# A minibinder against S-adenosylmethionine decarboxylase

The target is S-adenosylmethionine decarboxylase from Actinomycetota.

Target sequence: MLSHGRPPSSDTNAVYGRHLMLRLGDVENGRSLDCPEAIEQYLTGLVTGIGMRILDGPHVSTEDSDPARYGHSGVVVLYESHAAVHTYPLMRAMFLDVFSCKSFDVADVVRITAAAFGSFRIVETNVLDRGTHWSTDAESELAAWHADR

Starting binder sequence: GEPTREELIERTRRAFEARREEVDPALARGLLALLLAEDNTASLRQLRIIAMAAEQGQFEFLQRVYDDFVRFGLQ

All structures and binding effects described here come from computational prediction, not from measurement.

## Helix 3 beside target P67

Trial 1. The predicted interface for M52->F is likely worse than that of the current lead, the starting design. Binder M52, on helix 3, rests against target loop residues S65 and P67. The phenylalanine variant cannot be placed reliably on the target, so there are no new contacts to explain the loss. A rigid ring may fit this loop less easily than flexible methionine, and M52 stays.

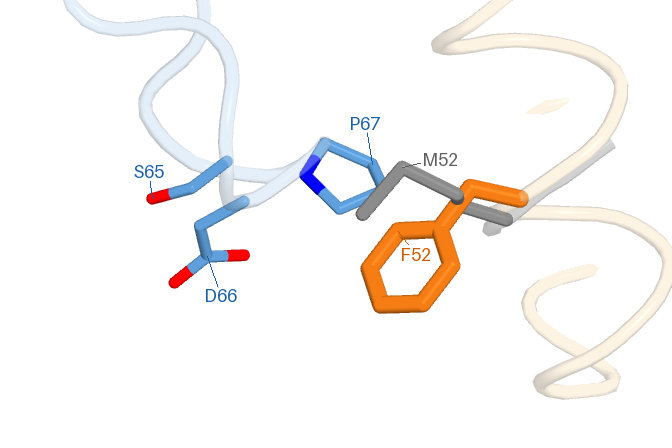
M52->F beside target S65, D66 and P67, with the old side chain in gray, the new one in orange and target residues in blue. Each close-up shows one of several predicted models, with close polar atoms joined by dashes; the text goes by what most predictions agree on, which may be fewer bonds.

## Helix 4 along target D26 and L90 to R92

Trial 2. R71->K leaves the binder's predicted hold on the target about as it was. Binder R71 lies against target D26 and forms a salt bridge with it. Lysine gives up the packing but keeps the bridge, which suggests that the positive charge is the useful part. The current lead keeps R71.

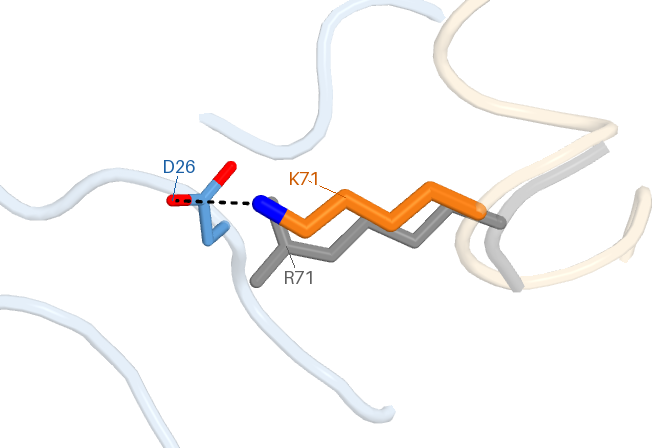
R71->K near target D26.

Trial 3. In this binder, R64->N does not appreciably alter predicted binding. Both arginine and the shorter, neutral asparagine lean on target M91, so that contact seems to need neither length nor charge. The mutation is not carried forward.

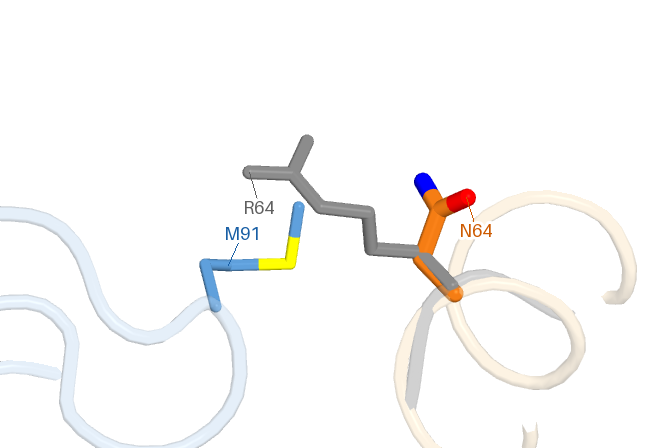
R64->N next to target M91.

Trial 4. The F69->L variant is predicted to bind about as strongly as the current lead. Binder F69 only grazes target L90, and leucine makes no lasting contact with the target. There is apparently little to lose here in this pose, and F69 remains.

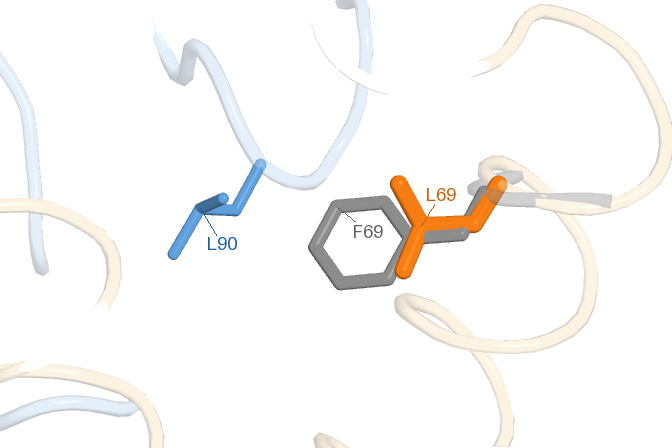
F69->L with target L90.

Trial 5. In terms of predicted binding, F72->R is neither a gain nor a loss. The binder's F72 ring lies against target D26 and R92. Arginine still touches R92 but brings a like charge close to it. Elsewhere, binder Q58 gains a hydrogen bond to target D66, while binder D68 loses its packing against target R92. These changes may offset one another, and F72 stays.

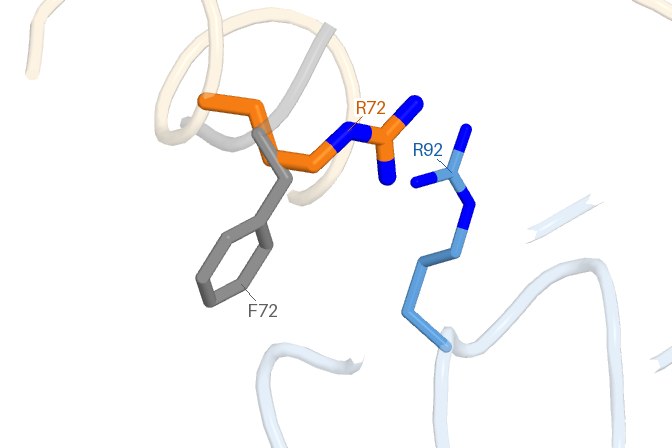
F72->R near target R92, with the old binder laid onto the new pose.

Trial 6. Next is F72->H, which leaves modelled binding essentially unchanged. Histidine keeps the packing against target D26 and adds a hydrogen bond to it, but loses the contact with target R92. Binder Q75 now touches R92 instead, and binder Q58 gains a hydrogen bond to target D66 and contact with target A68. A polar ring seems acceptable without offering an advantage, so the current lead stands.

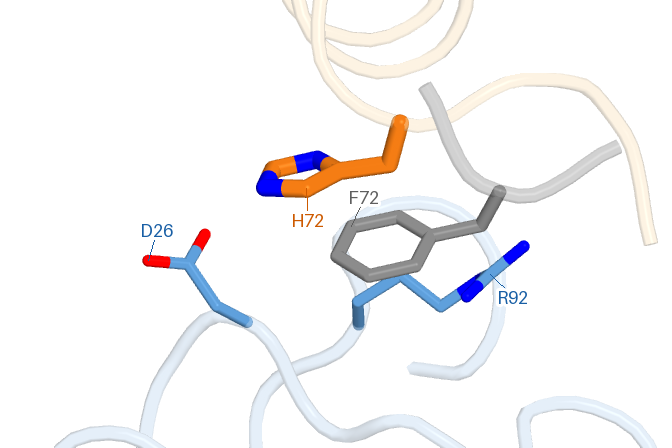
F72->H with target D26 and R92.

## The binder's connecting loop and the middle of helix 4

Trial 7. The predicted interface for Q58->M is likely better than that of the current lead. Binder Q58, in the loop between helices 3 and 4, touches target P67. Methionine covers both P67 and its neighbor A68, although binder F61 loses its own contact with P67. Proline and alanine present a small nonpolar surface, which plausibly suits a flexible hydrophobic side chain better than an amide. M58 is carried forward.

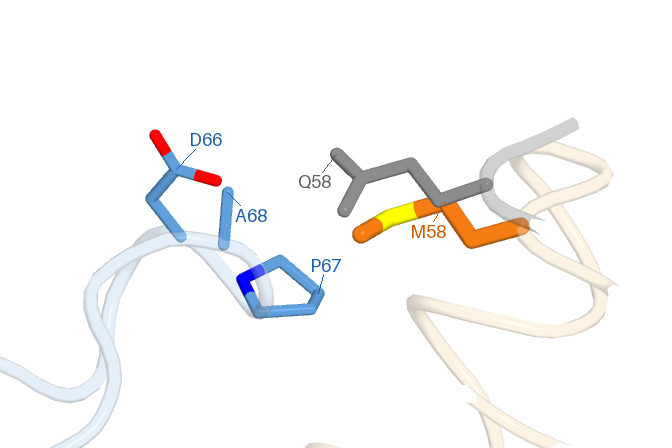
Q58->M beside target D66, P67 and A68.

Trial 8. D68->N leaves the binder's predicted hold on the target much tighter than that of the current lead. Binder D68 rests against target R92, but its negative charge sits close to that of target D26. Asparagine, nearly the same shape, keeps the R92 contact, removes the charge and donates a hydrogen bond to the backbone of target L90.

The surroundings shift too. Binder F61 regains target P67 and releases target L90, which binder F69 now contacts. Binder Q56 leaves target P67, and binder R64 loses a hydrogen bond to the backbone of target M91. Relief of repulsion and the new hydrogen bond are the likeliest sources of the gain, though this trial cannot separate them. N68 joins M58 in the current lead.

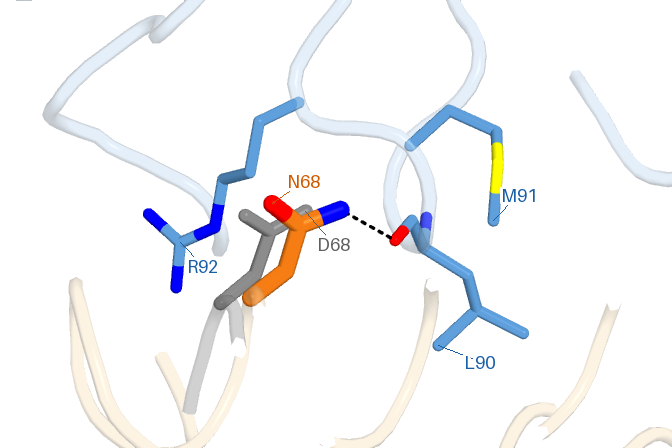
D68->N alongside target L90, M91 and R92.

## Helix 3 against target D34, D64 and Y70

Trial 9. In this binder, R45->Y reduces predicted binding. Binder R45 lies along target T62, D64 and Y70 and forms a salt bridge with D64. Tyrosine touches the same residues and also target H72, but it cannot make the bridge. The extra packing apparently does not repay the lost charge pair, and R45 is retained.

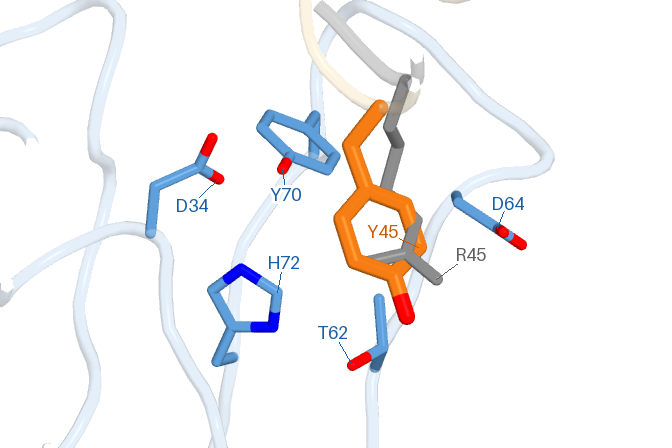
R45->Y among target D34, T62, D64, Y70 and H72.

Trial 10. The Q46->R variant is expected to bind less strongly than the current lead. Binder Q46 hydrogen-bonds to target D34 and sits against D34 and L90. Arginine replaces the hydrogen bond with a salt bridge and also reaches target Y70. These contacts look favorable and do not explain the loss. One possibility is that a bulky charged group is costly to strip of water beside nonpolar L90. Q46 stays.

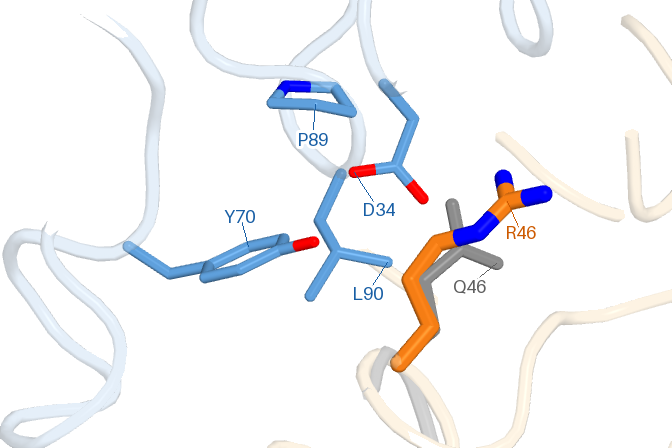
Q46->R with target D34, Y70, P89 and L90.

Trial 11. In terms of predicted binding, I49->W is a large step backward. Binder I49 nestles among target D64, P67, Y70 and L90. Tryptophan loses L90 and spreads along the target loop to S65 and D66. Binder R48 loses both its salt bridge to target D64 and its hydrogen bond to that residue's backbone, and binder R45 no longer packs against D64.

Binder F61 picks up target L90, but this is evidently not enough. The large indole probably overfills the site and disturbs the polar contacts around it. The current lead keeps I49.

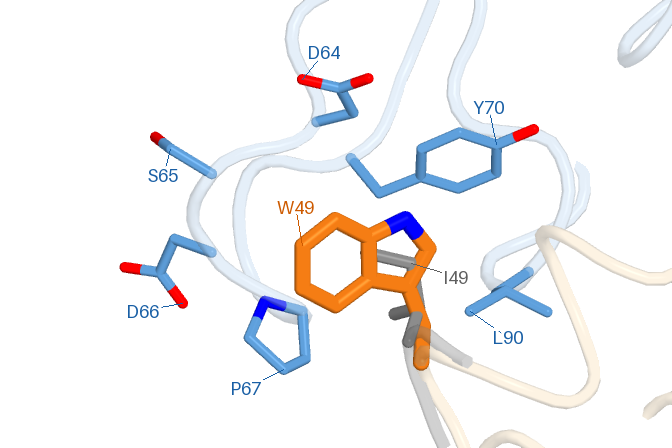
I49->W among target D64, S65, D66, P67, Y70 and L90.

## Helix 4 facing target D26 and R92

Trial 12. Next is N68->I, which hurts modelled binding. Isoleucine keeps the contact with target R92 and adds target M91, but its side chain cannot supply asparagine's hydrogen bond to the backbone of target L90. Both residues are neutral, so asparagine seems to offer more than the absence of charge, most likely that hydrogen bond. N68 remains.

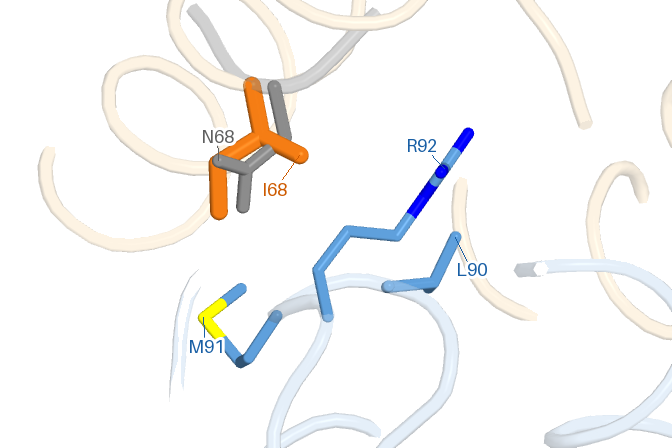
N68->I alongside target L90, M91 and R92.

Trial 13. The predicted interface for F72->T is likely far worse than that of the current lead. Threonine still touches target D26 and R92 and even hydrogen-bonds to R92. However, binder F69 comes away from target L90, and binder R45 from target T62.

Arginine and histidine are tolerated at this position, so polarity alone is an unlikely cause. A short, beta-branched residue may fill the space poorly and support the helix less well. The comparison is imperfect, because those earlier variants lack M58 and N68. F72 is kept.

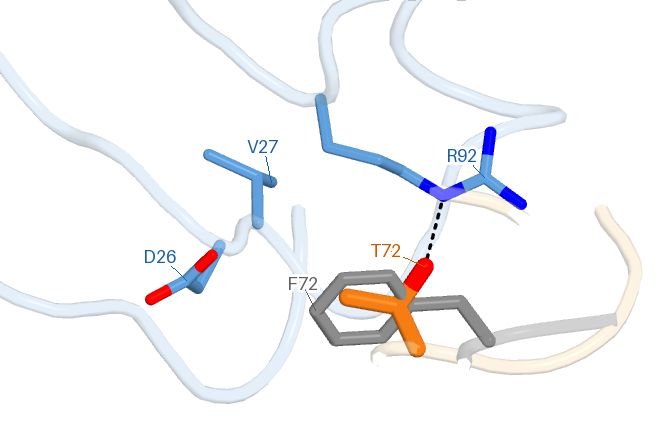
F72->T near target D26, V27 and R92.

Trial 14. R71->L leaves the binder's predicted hold on the target looser. Leucine gives up arginine's salt bridge and packing with target D26 and finds no stable contact in their place. Together with the neutral result for lysine, this points to a need for a long, positively charged side chain. R71 stays.

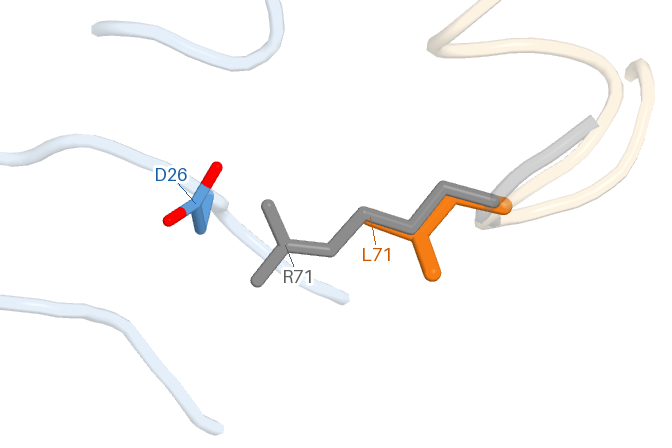
R71->L near target D26.

## Around target D34

Trial 15. In this binder, S43->A has little effect on predicted binding. Binder S43, in the loop before helix 3, hydrogen-bonds to target D34, which alanine only brushes. Binder R45 switches partners, giving up its contact with target T62 and its salt bridge with target D64. It forms a salt bridge with D34 instead, along with hydrogen bonds to the D34 backbone and target Y70. This rearrangement may compensate for the missing hydroxyl. The mutation is not adopted.

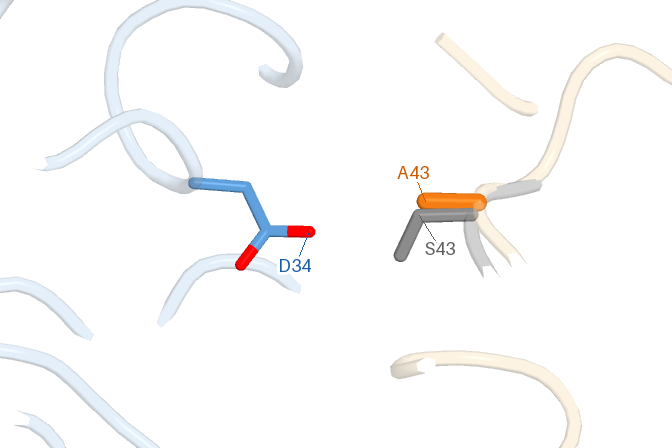
S43->A beside target D34.

Trial 16. The Q46->M variant is predicted to bind about as strongly as the current lead. Methionine loses glutamine's hydrogen bond to target D34 but still lies against D34 and L90. Meanwhile, binder F61 gains contact with target L90 as binder I49 loses it. The hydrogen bond appears dispensable when a neutral side chain of similar size fills the space. Q46 is retained.

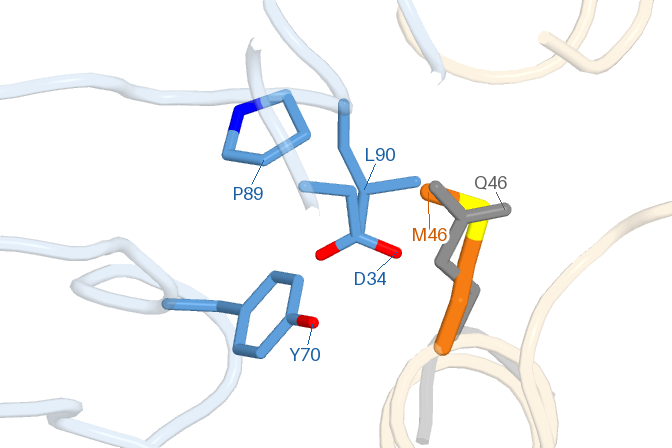
Q46->M with target D34, Y70, P89 and L90.

## The whole interface

The best design overall carries Q58->M + D68->N. It is predicted to bind far better than the starting design, and its interface is modelled with confidence.

Final binder sequence: GEPTREELIERTRRAFEARREEVDPALARGLLALLLAEDNTASLRQLRIIAMAAEQGMFEFLQRVYDNFVRFGLQ

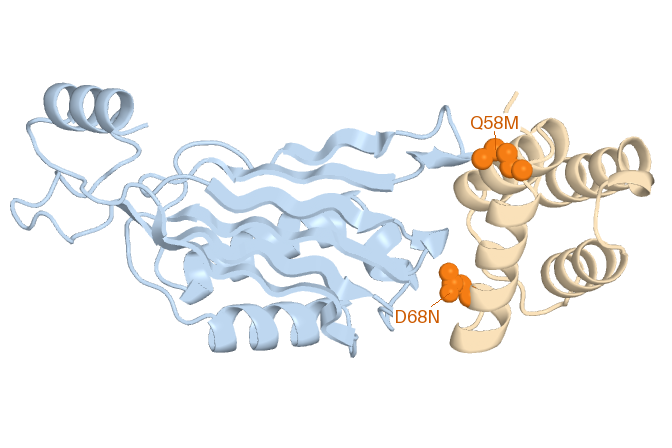
The final complex, with the target in pale blue, the binder in pale orange and the side chains changed by Q58->M + D68->N as orange spheres.

The predictions favor a binder that covers target P67, A68, L90 and M91 with mostly nonpolar side chains. Binder I49, M52, A53, M58, F61, V65 and F69 supply this cover, with methionine preferred over glutamine at 58. At the acidic edges, the predictions favor positive charge: binder R45 and R48 pair with target D64, and arginine or lysine at binder position 71 pairs with target D26.

Binder position 68 does best with a neutral amide that can hydrogen-bond to the target L90 backbone. Binder position 72 appears to need a sizeable side chain such as phenylalanine, and 46 a neutral one such as glutamine or methionine.

On the binder, the predictions argue against aspartate or isoleucine at 68, bulky aromatics at 49 or 52, arginine at 46, threonine at 72, and removing the positive charge at 45 or 71.